Scientist: The target is a DUF952 domain-containing protein from Vagococcus.

Target sequence: MIKLLIYRMLSEKEWNENKNKQIYEPEELVRDGFIHFSFKNQLIDVANAVYQKYEKLIVLEVNAEKLTHPESLKIEDLYHYGVDYPHLYSPLNLSAIVAQFEMVHLETGFQFNLG

Starting minibinder: HRRTAEEIIRAIRRKIRQLEVAYRMLPIMQASLGRLVADLRRARERNGHDPESEEVKQARRAVLRMEYEIGMGKLGIRLGKQELRRLLAELRAQ

Backbone model:
């Protein structure tokens, strides 16, 4: 059985506003119709591409098997970027989060903040 | 399992088509971002700079979506060029 782990990057501010809830519904769910996720090996590149203004990112590791709406998870290249990304077409139940860590923005780009 | 030369050539053609689309779309998206930012400014002025106005919220969403798409488009071009180089090297090794 293959375990599918997907990753959500967000600001510390956004996480503090949501971490005590049961359901996470980011503004981009309304904006885009889905929540953007990444696979682990995509995190650095995406962070450098779209999150360069942040000094730190919270990274939520999500077990897709624990999603309340697993049928809403699509692995797709919707905008023809040339690479597939996981998109969740529903709110995220926080109970599906299995780990949390950080990335820090250095002069050379983002890197994982070692625990 | 190693890919055949024919399979590699198909992957090269597919990547070239993806890159051509991305290169055409990027300047269009950048121009659209400029328009969307101007739209947001005007929406704020019409609504007394009320961030809770639905017109302002909708205009802000459009800007944020376009900023995200431009960033991901630039990443896609960089990764696509890297993949094309790998495919060309693989073909030469045949």
């Amino acid at each position: 059985m293959i375990k599918l782990l997907i990753y959500r990057m967000l600001s510390e501010k956004e996480w503090n506003e949501n971490k005590n809830k049961q359901i996470y519904e980011p503004e981009e769910l309304v904006r885009d119709g889905f929540i953007h996720f990444s696979f682990k090996n995509q995190l650095i590149d995406v962070a450098n591409a779209v999150y360069q203004k942040y000094e730190k990112l919270i990274v939520l590791e999500v077990n897709a098997e624990k999603l309340t709406h697993p049928e809403s998870l699509k692995i797709e290249d919707l905008y023809h970027y040339g690479v597939d990304y996981p998109h969740l077409y529903s709110p995220l139940n926080l109970s599906a989060i299995v780990a949390q860590f950080e990335m820090v923005h250095l002069e050379t780009g983002f890197q994982f903040n070692l625990g | 399992h190693r890919r055949t030369a024919e399979e590699i050539i198909r992957a090269i053609r597919r990547k070239i088509r993806q890159l051509e689309v991305a290169y055409r779309m990027l300047p269009i998206m950048q121009a659209s971002l400029g328009r969307l930012v101007a739209d947001l400014r005007r929406a704020r002025e019409r609504n007394g700079h009320d961030p809770e106005s639905e017109e302002v919220k909708q205009a802000r969403r459009a800007v944020l979506r376009m900023e995200y798409e431009i960033g991901m488009g630039k990443l896609g071009i960089r990764l696509g060029k890297q993949e094309l180089r790998r495919l060309l090297a693989e073909l030469r090794a045949q």

Colleague: Every structure and binding outcome here is computed, not measured.

Scientist: Is R61E+M72K in the binder likely to reinforce the interaction?

Colleague: No, it is predicted to undermine it. On binder helix 2, M72 nestles among target V46, V50, Y81 and Y85, whereas lysine keeps only Y81. E61 loses arginine's contact with target R31, and the binder shifts. A charge probably suits that greasy pocket poorly, though either replacement could be responsible. The start remains the working design.

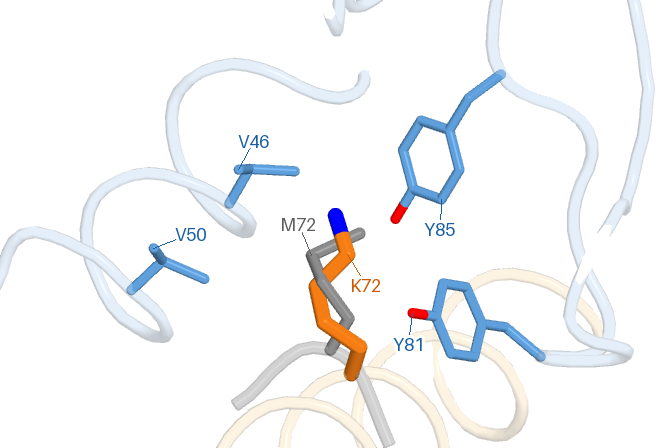
M72K beside target V46, V50, Y81 and Y85, with the old side chain gray, the new one orange and target residues blue. Each close-up shows one of several predicted models, with close polar atoms joined by dashes; some don't hold up in repeat predictions, and the text doesn't count them.

Scientist: Compared with the working design, does R60A+L75I improve binding?

Colleague: No, predicted binding declines sharply, and the binder cannot be placed reliably. Binder R60 has no lasting target contact, but L75 lies against target D45, V46 and A49. Isoleucine branches closer to the backbone and may fit there less well.

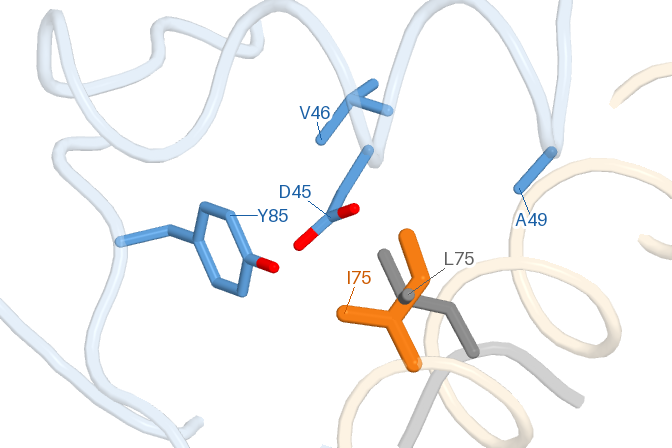
L75I with target D45, V46, A49 and Y85.

Scientist: Should Y68F+E69D go into affinity maturation?

Colleague: It is optional, as predicted binding seems unaffected, and it stays out. Phenylalanine keeps tyrosine's contacts with target H36 and V50, suggesting that the hydroxyl is dispensable. Binder position 69 only grazes the target with either acid.

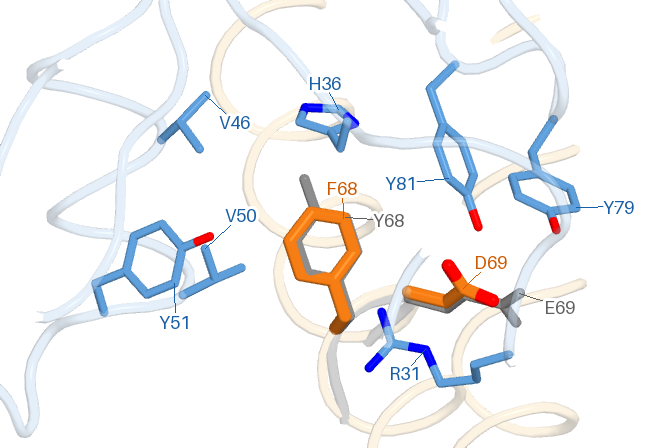
Y68F+E69D near target H36, V50, Y79 and Y81.

Scientist: Does Q18S+L64H enhance binding?

Colleague: No, modelled binding is diminished. On binder helix 1, glutamine and serine alike just brush target G82. H64 loses leucine's faint touch on target R31. Such small differences do not explain the decline.

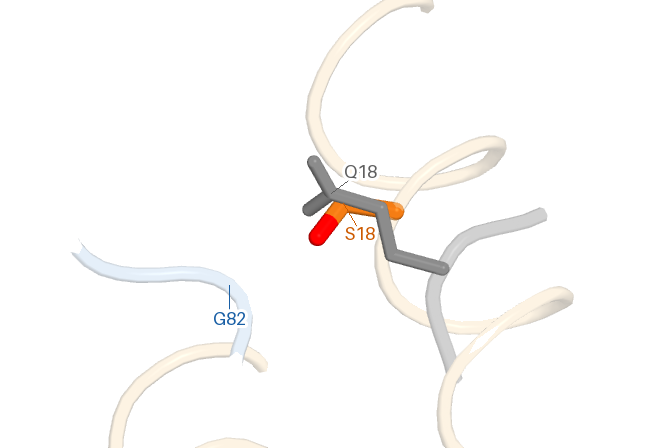
Q18S beside target G82.

Scientist: Is K15N+L64R a help, a hindrance or neither?

Colleague: A large hindrance in the prediction, with no dependable bound arrangement. Binder K15 and L64 only skim target G82 and R31, respectively. Arginine near target R31 and K53 might be repelled, but that is an inference.

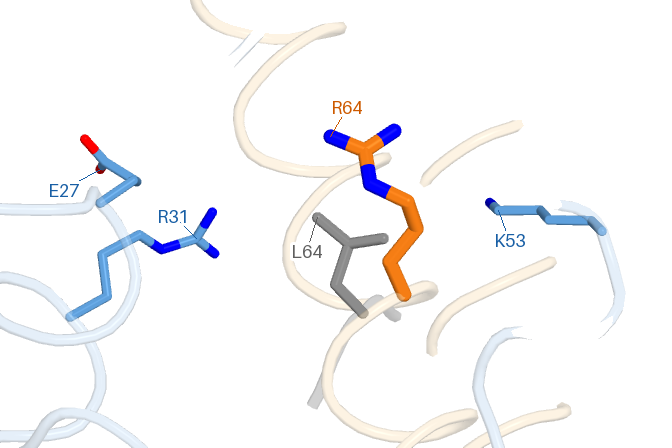
L64R with target E27, R31 and K53.

Scientist: Does R61N+L79W weaken or strengthen the grip?

Colleague: It greatly weakens the predicted grip, leaving the binder's position uncertain. Asparagine may be too short to reach target R31 as arginine does. Binder L79 sits at the fringe of target D45, V83 and Y85, where tryptophan may not fit.

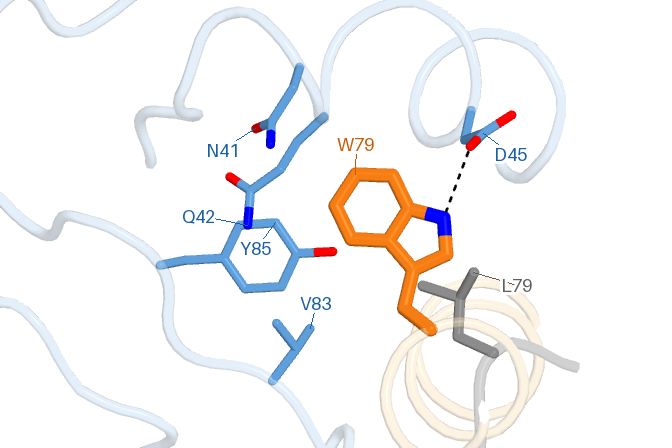
L79W near target D45, V83 and Y85.

Scientist: Is M72H+R78S likely to reinforce the interaction?

Colleague: No, it is likely to undermine it severely, and no trustworthy complex emerges. It removes both the binder's pocket-filling methionine and R78's salt bridge to target D45. Histidine is stiffer and more polar than methionine, and serine has no charge, so both could contribute.

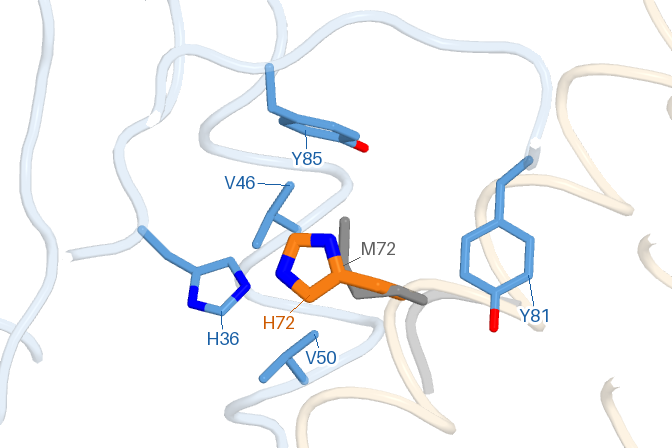
M72H among target H36, V46, V50, Y81 and Y85.

Scientist: Does R61E+L79Q bind better than the working design?

Colleague: No, computed binding falls steeply, without a reliable docking position. Binder R61 rests against target R31, and a glutamate there might be repelled by nearby target E27 and E28. Glutamine also makes binder position 79 polar beside target V83 and Y85.

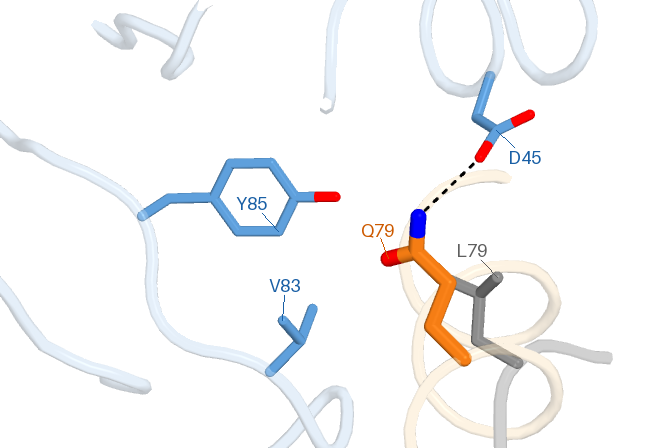
L79Q with target D45, V83 and Y85.

Scientist: Does R60A+L79Q belong in affinity maturation?

Colleague: No, it seems to undermine predicted binding heavily, even though Q79 gains a hydrogen bond to target D45. Binder position 60 makes no stable contact before or after. Each replacement has already appeared in another much poorer pair, so neither can be singled out.

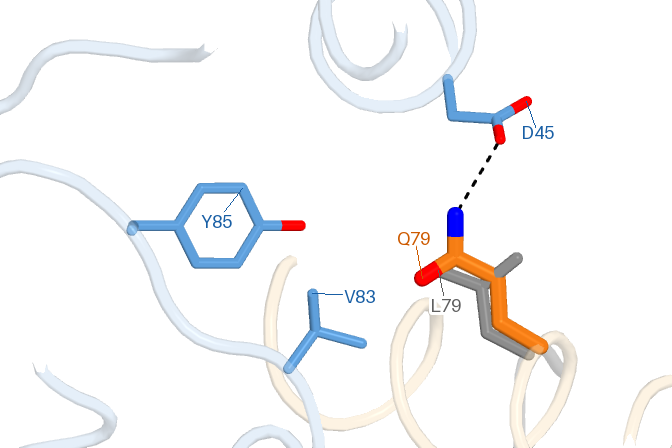
L79Q alongside target D45, V83 and Y85.

Scientist: Is binding enhanced by V21N+G73A?

Colleague: Yes, it is predicted to be enhanced, and this becomes the working design. Binder G73 hardly reaches target Y81, while alanine's methyl group rests against it. Alanine also generally steadies a helix. Binder position 21 has no persistent contact with either side chain, but the credit belongs to the pair.

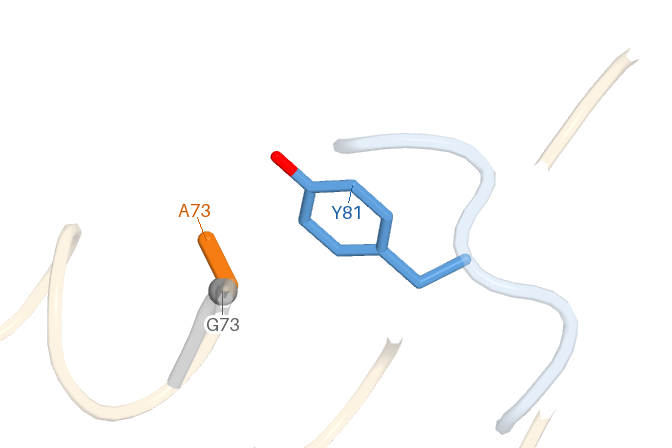
G73A beside target Y81.

Scientist: What is your verdict on Q18H+R61F?

Colleague: A predicted help, so both join the working design. Where glutamine skims target H80 and G82, H18 settles against target Y81 and G82. F61 gives up a salt bridge to target E27 but lies across E27, E28 and R31. Binder N21 now hydrogen bonds to the backbone of target H80, and binder M25 meets target Y79. A closer fit of helix 1 along this loop may explain the gain.

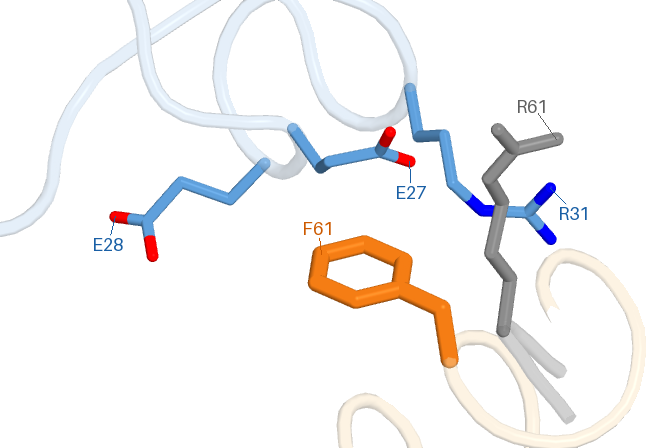
R61F with target E27, E28 and R31.

Scientist: What does E6A+K15A do to the grip?

Colleague: The modelled grip is essentially unchanged, so the working design stays. Binder position 6 is off the interface, and A15 loses only a glancing contact with target G82. Neither charge appears necessary.

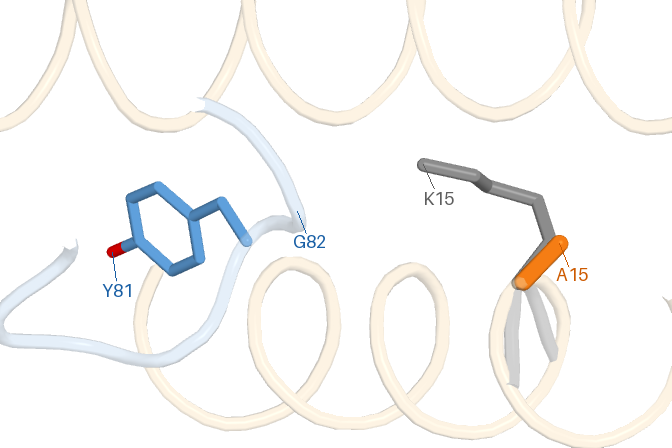
K15A near target Y81 and G82.

Scientist: Would E45A+Y68W reinforce the interaction?

Colleague: No, it is likely left as is, and neither is kept. Binder position 45 does not engage the target. W68 retains target H36 and V50 and adds Y51, but binder M25 loses target Y79 and Y81, perhaps offsetting the larger ring's reach.

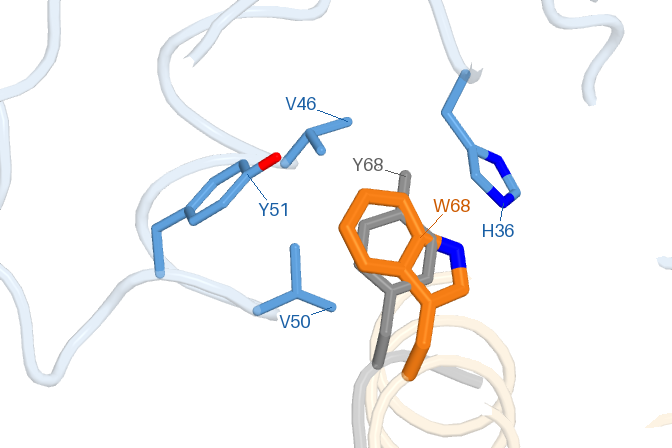
Y68W with target H36, V46, V50 and Y51.

Scientist: Is L64E+E69D an improvement on the working design?

Colleague: No, predicted binding is on a par, so nothing carries forward. Binder position 64 goes from no lasting contact to grazing target K53, while the shorter D69 loses faint contacts with target H36 and Y79. Both positions look peripheral.

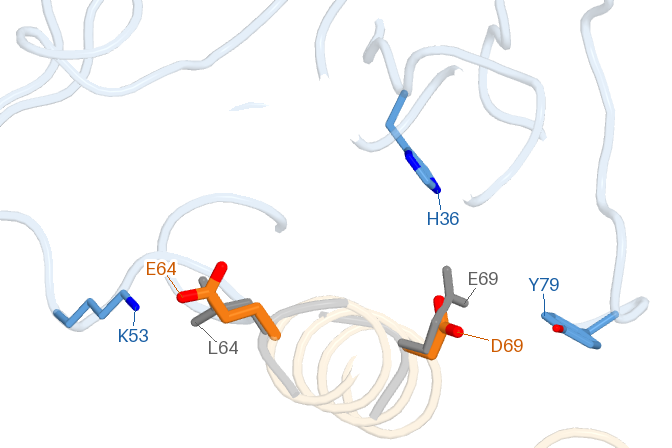
L64E+E69D near target H36, K53 and Y79.

Scientist: Should affinity maturation include A62E+Y68M?

Colleague: No, it is expected to undermine binding. Binder E62 forms a salt bridge with target R31, which alanine only brushes, but M68 keeps target V50 and loses H36. Binder M29 also leaves target Y79. The aromatic ring may matter more than added charge pairing.

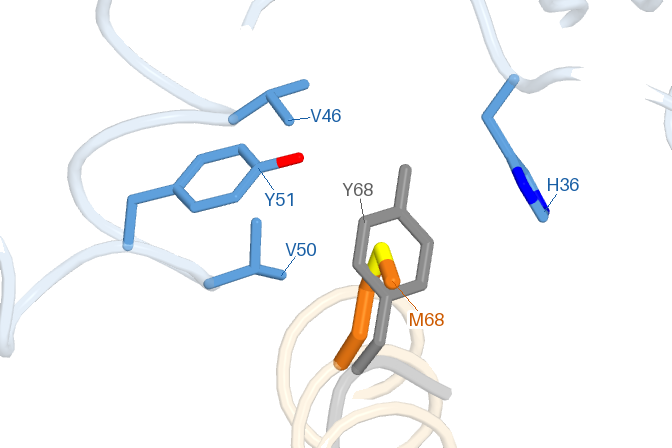
Y68M with target H36, V46, V50 and Y51.

Scientist: Does H18V+M29F enhance binding?

Colleague: No, computed binding is diminished. Binder position 18 still meets target Y81 and G82, and position 29 still meets target Y79, so the contacts do not explain it. Valine's weaker preference for helices is one possibility.

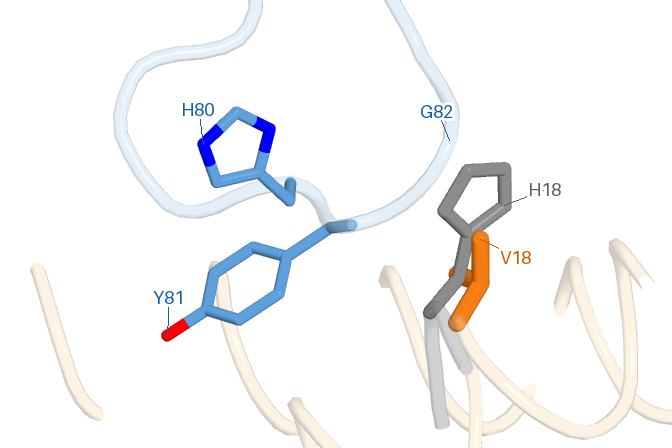
H18V beside target H80, Y81 and G82.

Scientist: Does Y68S+L79F help or hinder?

Colleague: It hinders greatly in the prediction. Serine loses target H36 and scarcely reaches V50, and binder M25 lets go of target Y79 and Y81. F79 sits more closely against target D45 and V83 than leucine does, but that evidently does not compensate and may itself disturb the fit.

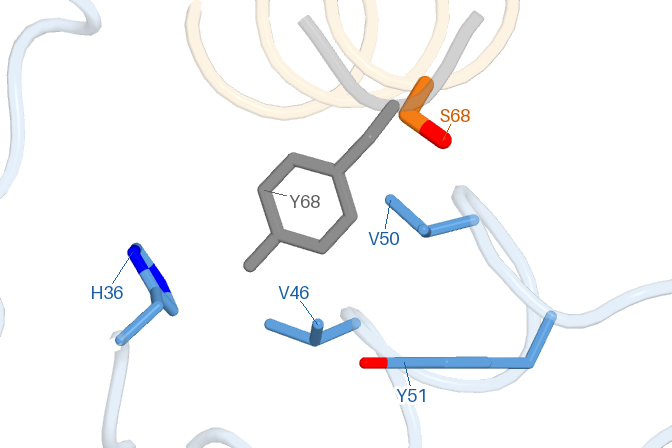
Y68S with target H36, V46, V50 and Y51.

Scientist: Does K15A+F61R loosen or tighten the grip?

Colleague: Neither, by prediction, and the working design stands. A15 again loses only a light touch on target G82. R61 trades the ring's broad contact for a salt bridge to target E27, so either side chain seems to serve. That hints that H18 matters more in the earlier gain, without proving it.

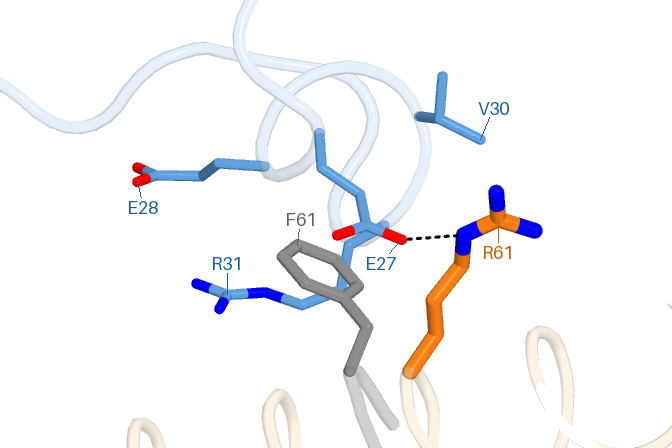
F61R with target E27, E28, V30 and R31.

Scientist: Is the interaction likely to be reinforced by N21H+A73G?

Colleague: No, it is likely left as is, so these are not adopted. H21 moves the backbone hydrogen bond from target H80 to Y79 and leans on H80 and Y81. G73 largely gives up target Y81, and binder M25 and M29 lose target Y79, while binder R60 gains a salt bridge to target E27. These changes may balance out.

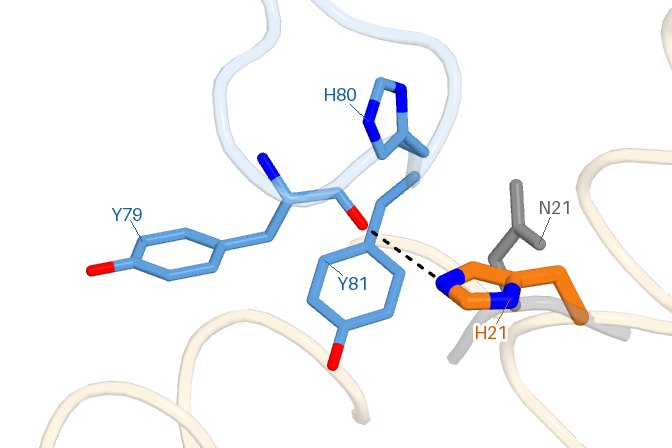
N21H with target Y79, H80 and Y81.

Scientist: Which design is best overall?

Colleague: The one carrying Q18H+V21N+R61F+G73A, which is predicted to bind far better than the start, with a confidently modelled interface.

Final sequence: HRRTAEEIIRAIRRKIRHLENAYRMLPIMQASLGRLVADLRRARERNGHDPESEEVKQARFAVLRMEYEIGMAKLGIRLGKQELRRLLAELRAQ

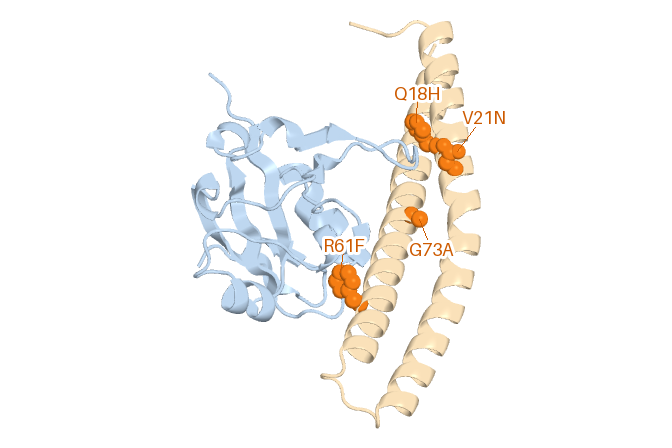
The whole final complex, with the target pale blue, the binder pale orange and side chains that differ from the start as orange spheres.

Scientist: What does this target want from a binder?

Colleague: The predictions favor a hydrophobic center on binder helix 2: M72 against target V46, V50 and Y85, L75 against target D45, V46 and A49, and an aromatic residue at 68 against target H36 and V50. Beside it, binder R65 pairs with target D32, and phenylalanine or arginine at 61 suits the patch around target E27.

They also favor covering the target loop from Y79 to G82, using binder H18, a hydrogen-bonding residue at 21, M25, M29 and a small residue at 73.

Designs fare worse with polar residues at binder position 72, isoleucine at 75, nonaromatic residues at 68, glutamate or asparagine at 61, histidine or arginine at 64, or any tested replacement of L79. All come from paired replacements, so the blame is provisional, but an extra hydrogen bond or salt bridge does not by itself ensure better predicted binding.